Researcher: What surface does this minibinder cover on its target, pyridoxamine 5'-phosphate oxidase from Actinomycetes?

The target sequence is: MASWQDVERAEPEFAQRVRALFDAHKHKTIATLRADGSPRISGIEAVFEGGELVFGSMPNARKGADLRSDPRFALHSATVDPVEGAEAQWPGEAKISGRAIAAGPITEERDGDRFHADIAEVVHTHLNQEATMLVIEWRSPPQGLRRIERE

The starting binder is: RSLEEYVEELKEYIPTDEMEDAVREFDDSDDSEEKNEALETLEDLVYDFLMDPKISPEAYEKLEELLAEIWRAARKQ

Backbone model:
């Protein structure tokens, strides 16, 4: 498991591309787990701050309770479709998954829940000039970076 | 300004039927857990539009204002 700073240090060019996608739109989709283990999809603001990926939820929100019960999460960047005829210029999509760690003192119910990511996996997907899908996965050590081409 | 008033201003930009339903559930409930659920529903609807790349700058600004009011309301529950 790694901080965002650890990812940047291990793979700076890859991390820069993922960061650009996340920075382009502060609002993300998050997957969390309900108490019974079933998935929940919701919106969230997630930003990079001080070497961490940081996100939060409103006080008493179900997504916040999910993360306190089971800290596993997955974030997906906001999406933009490739433009026909300009697929190689598509910035792609990014996903980050791991475990949510409570960030500093949590005031009960008043200011909401704040978290930073203990990252297990980062994925960047984009298209090459031939419009085939290129997937780059980073996993916390010892696995590291992997490149996969798909149609 | 109330959640209803913020949502009313959005009607000329986006479909607001679901947001109106969530606001009504918030306003009609006396239970803070039910109010919190309505606020979270409303927040999710707002995020869906904020992530739409075709949203107009005017609607985006109004959605951000509504989002801030949702969070203020949640702190009061």

Modeller: Its third and fourth helices lie across target strands carrying His27, Lys28 and Gly43, a loop from Met58 to Ala61, and a helix bearing Arg62 and Lys63. These structures and outcomes are computed predictions, with no binding measured. Each trial is compared with the parent, the best design so far.

Researcher: What does Ile70 to Phe do in the binder's fourth helix?

Modeller: The calculation strongly disfavors it. Ile70 packs against target Met58, and with Phe no reliable complex emerges. The ring may be too bulky there.

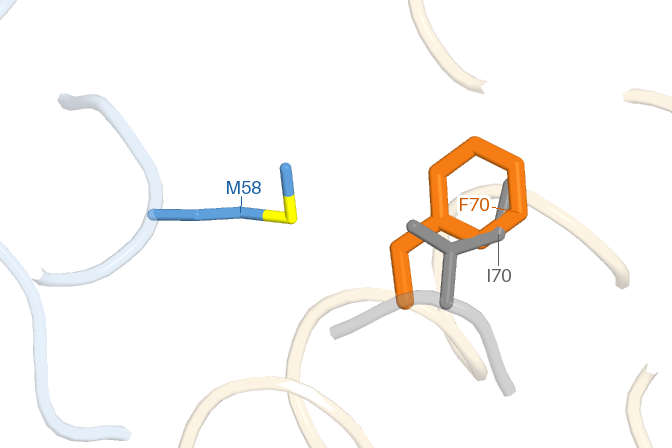
Ile70 to Phe beside Met58, with the old side chain gray, the new one orange and target residues blue. Throughout, dashed lines are the polar contacts of just the one model drawn; the text counts only contacts that most of the models share.

Researcher: And Asn36 to Glu, in the third helix?

Modeller: That is predicted to be deleterious. Asn36 rests on target Asn60. Glu keeps that contact and adds a hydrogen bond, while binder Arg75 reaches target Asp111, so the contacts leave the setback unexplained.

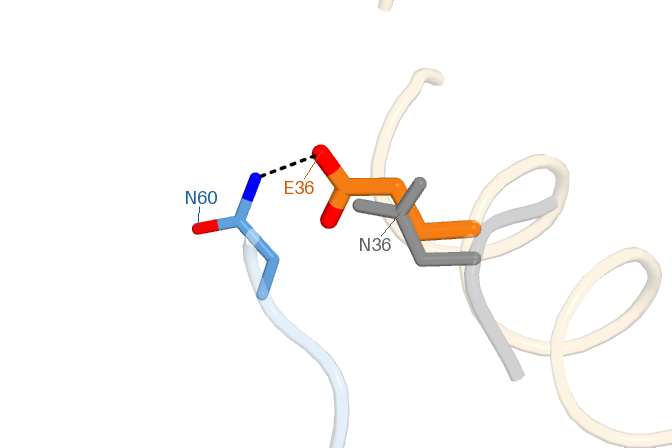
Asn36 to Glu beside target Asn60.

Researcher: What about Glu40 to Met with Tyr47 to Arg?

Modeller: By the model, this variant is far less likely to bind. In the parent, Glu40 forms a salt bridge with target Arg62 and hydrogen bonds to the backbone of Arg62 and Lys63, while Tyr47 covers target His27, Gly43 and Ile44. The variant has no dependable placement, and either change could be responsible.

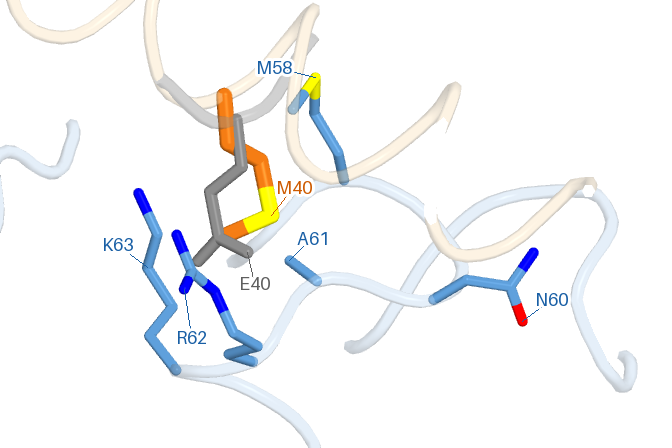
Glu40 to Met, laid onto the parent's pose, near target Met58, Arg62 and Lys63.

Researcher: How does Glu40 to Arg fare alone?

Modeller: It is disfavored by the calculation. Arg hydrogen bonds to the backbone of target Asn60, but puts a positive charge beside Arg62, which probably repels it. Binder Glu37 picks up a salt bridge to Arg62, yet Asp44 loses its hold on target Ser42, Gly43 and Lys63.

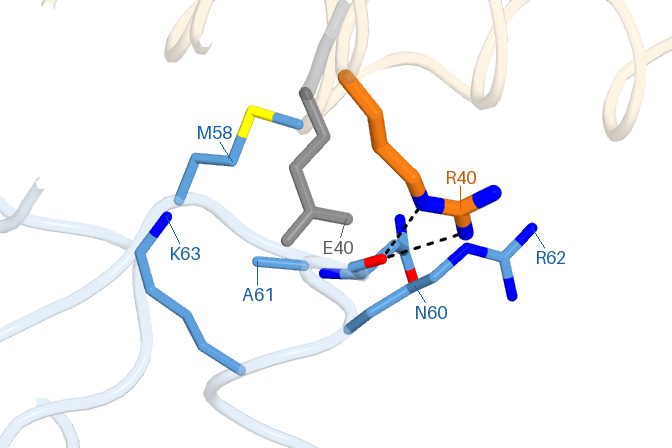
Glu40 to Arg near target Asn60, Arg62 and Lys63.

Researcher: What happens with Val46 to Ile and Met51 to Leu, both in the third helix?

Modeller: The pair is predicted to be beneficial and is carried forward. Position 46 has no lasting target contact either way, and Leu51 packs on target His27 and Lys28 as Met did. Binder Tyr47 gains a hydrogen bond to His27, although Glu40 and Asp44 each lose one to the target backbone. This trial cannot divide the credit between the changes.

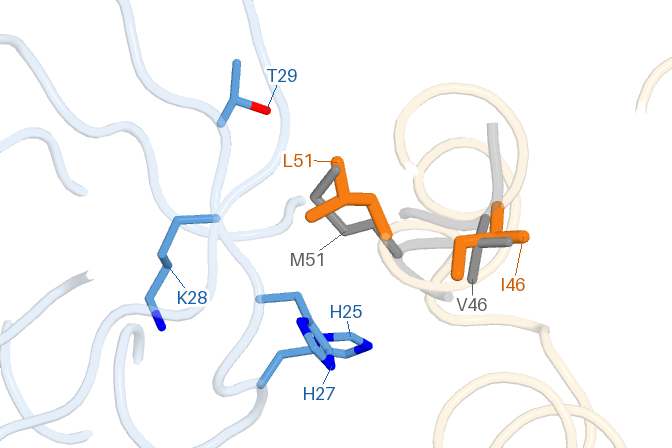
Met51 to Leu and Val46 to Ile, with target His27 and Lys28.

Researcher: And the neighboring Leu50 to Asn?

Modeller: The predicted effect is severely deleterious. Leu50 lies against target His27, and with Asn the model cannot settle on a binding arrangement. A small polar amide is probably a poor substitute for hydrocarbon covering that ring.

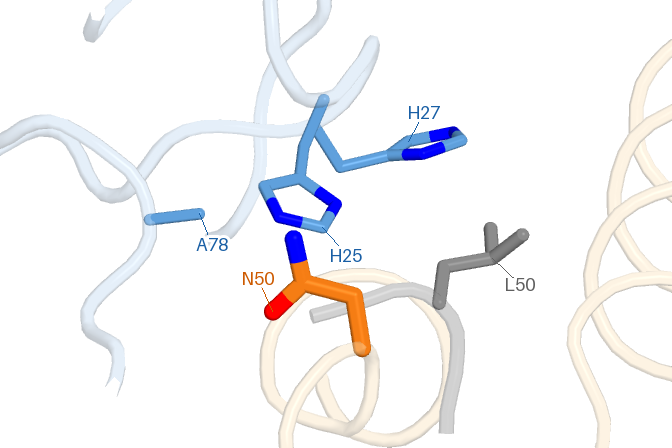
Leu50 to Asn near target His25, His27 and Ala78.

Researcher: What does Asp21 to Ala do in the second helix?

Modeller: It is predicted to be neutral, so the parent stays. Neither side chain makes steady contact with the target. Binder Trp71 newly touches target Ile106, without evident benefit.

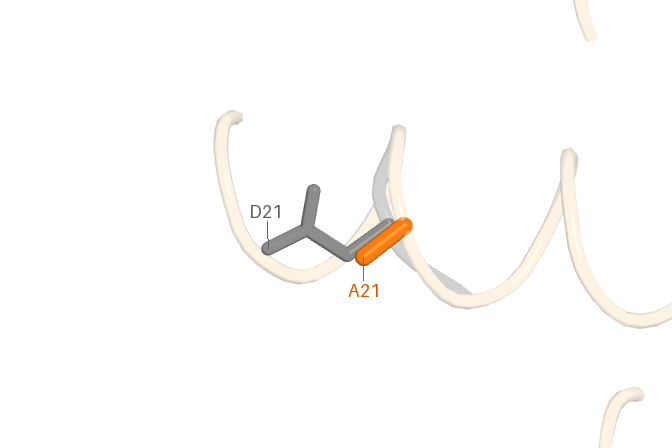
Asp21 to Ala, with no target residue close enough to draw.

Researcher: Back in the third helix, how about Thr41 to Asp?

Modeller: The calculation favors it, and it joins the parent. Thr41 has no persistent target contact, whereas Asp forms a salt bridge with Arg62. Binder Asp44 also pairs with that arginine, and Glu40 regains its hydrogen bond to the backbone of target Lys63. Added negative charge seems to suit this basic patch.

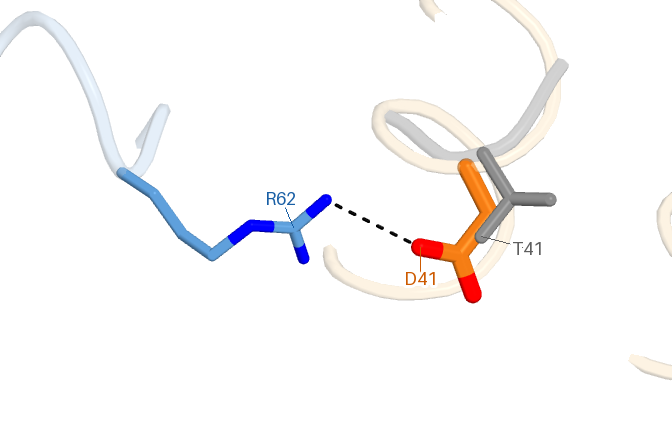
Thr41 to Asp beside target Arg62.

Researcher: What of Glu64 to Thr, in the fourth helix?

Modeller: The model makes this design less likely to bind. Glu64 forms a salt bridge with target Lys26 and a hydrogen bond with His27, while the shorter, uncharged Thr only grazes His27. Those links apparently outweigh any repulsion between Glu64 and the target's nearby Glu45.

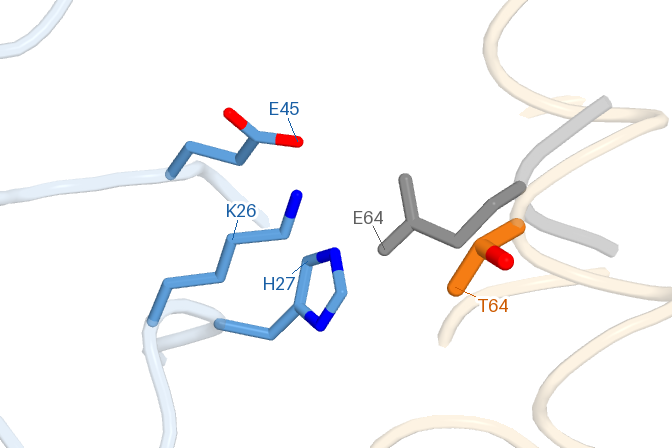
Glu64 to Thr near target Lys26, His27 and Glu45.

Researcher: And Glu40 to Asn?

Modeller: This change is predicted to be beneficial and enters the parent. Asn gives up the salt bridge to target Arg62 but still packs on Met58, Ala61 and Arg62. Its backbone partners are Asn60 and Arg62, where Glu had Arg62 and Lys63. An amide can both donate and accept hydrogen bonds, which may suit this stretch, particularly with binder Asp41 and Asp44 already supplying charge.

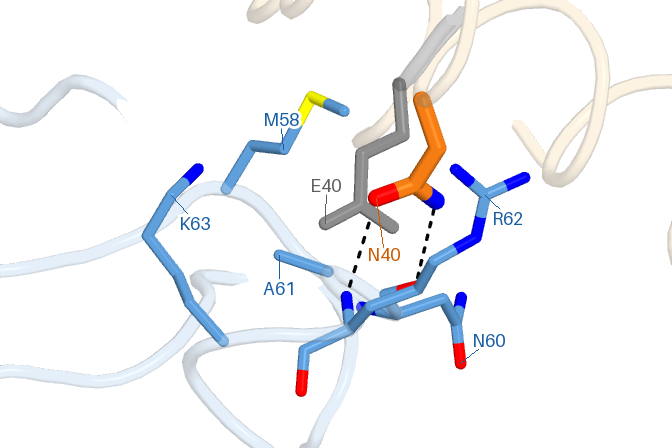
Glu40 to Asn near target Met58, Asn60, Ala61 and Arg62.

Researcher: What comes of Asn40 to Ile with Leu67 to Tyr?

Modeller: Together they are heavily disfavored by the calculation, and no credible complex forms. The Ile side chain cannot make Asn40's hydrogen bonds to the target backbone. Leu67, in the fourth helix, only brushes target His27, and Tyr might crowd that area. Neither change can be singled out.

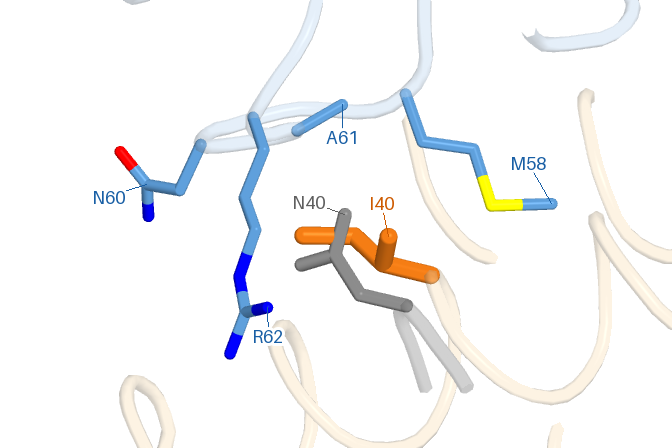
Asn40 to Ile near target Met58, Asn60, Ala61 and Arg62.

Researcher: How does Tyr47 to Leu do?

Modeller: By the model, binding becomes much less likely. Leu still touches target His27 and Gly43, but loses Ile44 and the hydrogen bond to His27. Binder Tyr60 bonds to His27 instead, while Ile70 leaves target Met58. The site seems to need tyrosine's reach and hydroxyl, beyond a merely hydrophobic side chain.

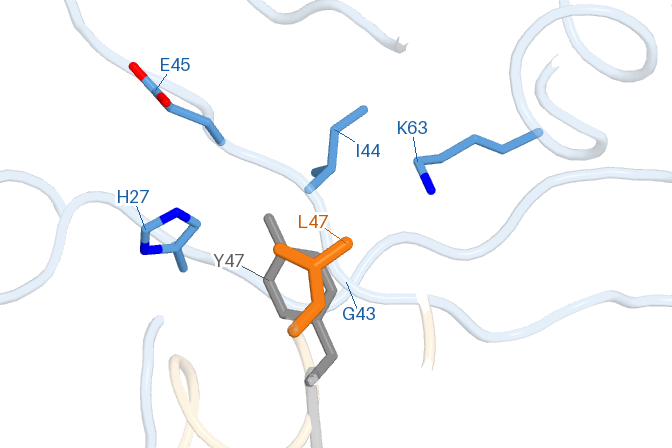
Tyr47 to Leu near target His27, Gly43 and Ile44.

Researcher: And Glu37 to Asp, in the third helix?

Modeller: The prediction is neutral, and Glu stays. Glu37 hardly meets target Arg62, whereas Asp gains a salt bridge and a backbone hydrogen bond with it. Perhaps an arginine already paired with two aspartates has little use for another.

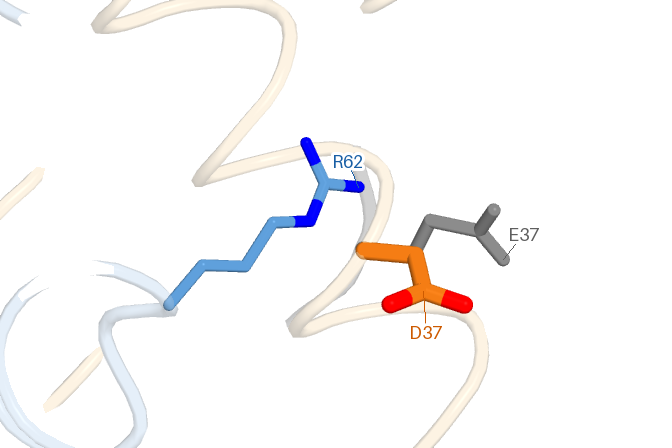
Glu37 to Asp beside target Arg62.

Researcher: What if Leu51 to Met restores the original residue?

Modeller: That is predicted to be deleterious. Met keeps target His27 but loses Lys28, and binder Tyr47 loses its hydrogen bond to His27. Since Ile46 is still present, this supports a contribution from Leu51 itself, possibly by helping Tyr47 sit well against the histidine.

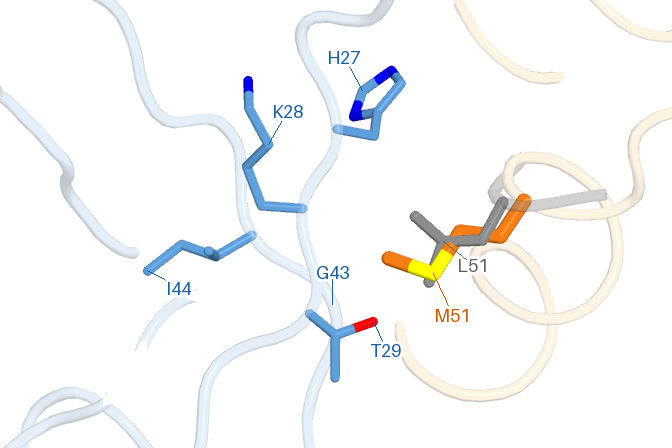
Leu51 to Met near target His27, Lys28 and Gly43.

Researcher: What about Glu37 to Trp with Asn40 to Glu?

Modeller: The calculation disfavors the combination by a wide margin. Trp37 packs on target Arg62 and Glu40 recovers its salt bridge there, while binder Asp44 switches from Arg62 to Lys63. Glu already compares poorly with Asn at position 40, but Trp's share is unknown, and the contacts do not explain so large a drop.

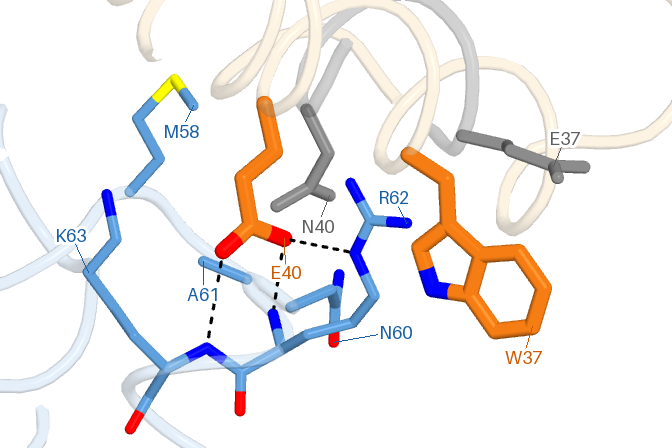
Asn40 to Glu and Glu37 to Trp near target Met58, Arg62 and Lys63.

Researcher: And Glu43 to Arg, in the same helix?

Modeller: A strongly deleterious effect is predicted. Glu43 packs on target Met58 and forms a salt bridge with Lys63, and with Arg the binder finds no convincing position. Reversing the charge probably turns that attraction into repulsion.

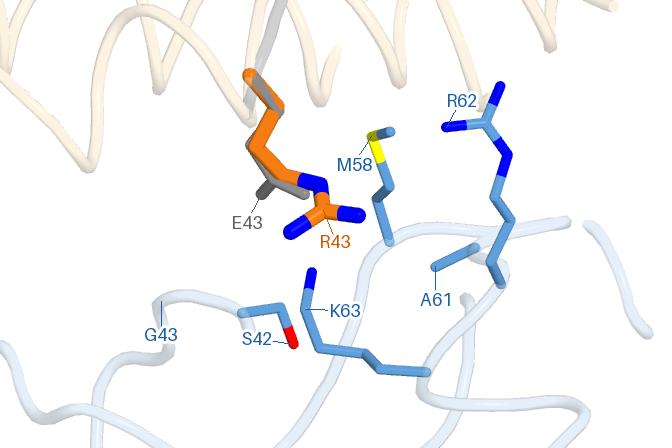
Glu43 to Arg, laid onto the parent's pose, near target Met58, Arg62 and Lys63.

Researcher: Which design comes out best overall?

Modeller: The one carrying Glu40 to Asn, Thr41 to Asp, Val46 to Ile and Met51 to Leu. By the model, it is far more likely to bind than the starting design, and its interface is predicted with confidence.

Its sequence is: RSLEEYVEELKEYIPTDEMEDAVREFDDSDDSEEKNEALNDLEDLIYDFLLDPKISPEAYEKLEELLAEIWRAARKQ

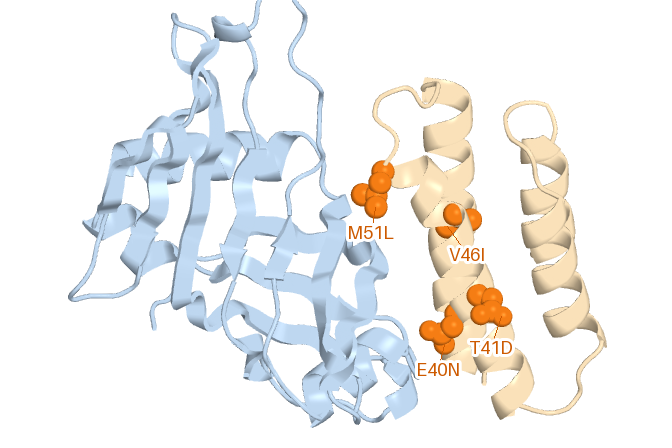
The whole final complex, with the target pale blue, the binder pale orange and side chains that differ from the start as orange spheres.

Researcher: So what does this target want from a binder?

Modeller: Around target His27, the predictions favor Tyr47 for packing and hydrogen bonding, leucines at 50 and 51, and Glu64 reaching both His27 and Lys26. Facing target Arg62 and Lys63, they favor acidic side chains at binder positions 41, 43 and 44, with a neutral Asn40 bonding to the target backbone. Target Met58 is covered by binder Ile70, Trp71 and Ala74, though only Ile70 is probed here.

The predictions argue against positive charge at 40 or 43, a bulky ring at 70, a small polar residue at 50, and shorter replacements for Tyr47 or Glu64. Extra acid is not automatically useful either: Asp37 adds contacts without predicted gain, and Glu36 is disfavored despite its new hydrogen bond.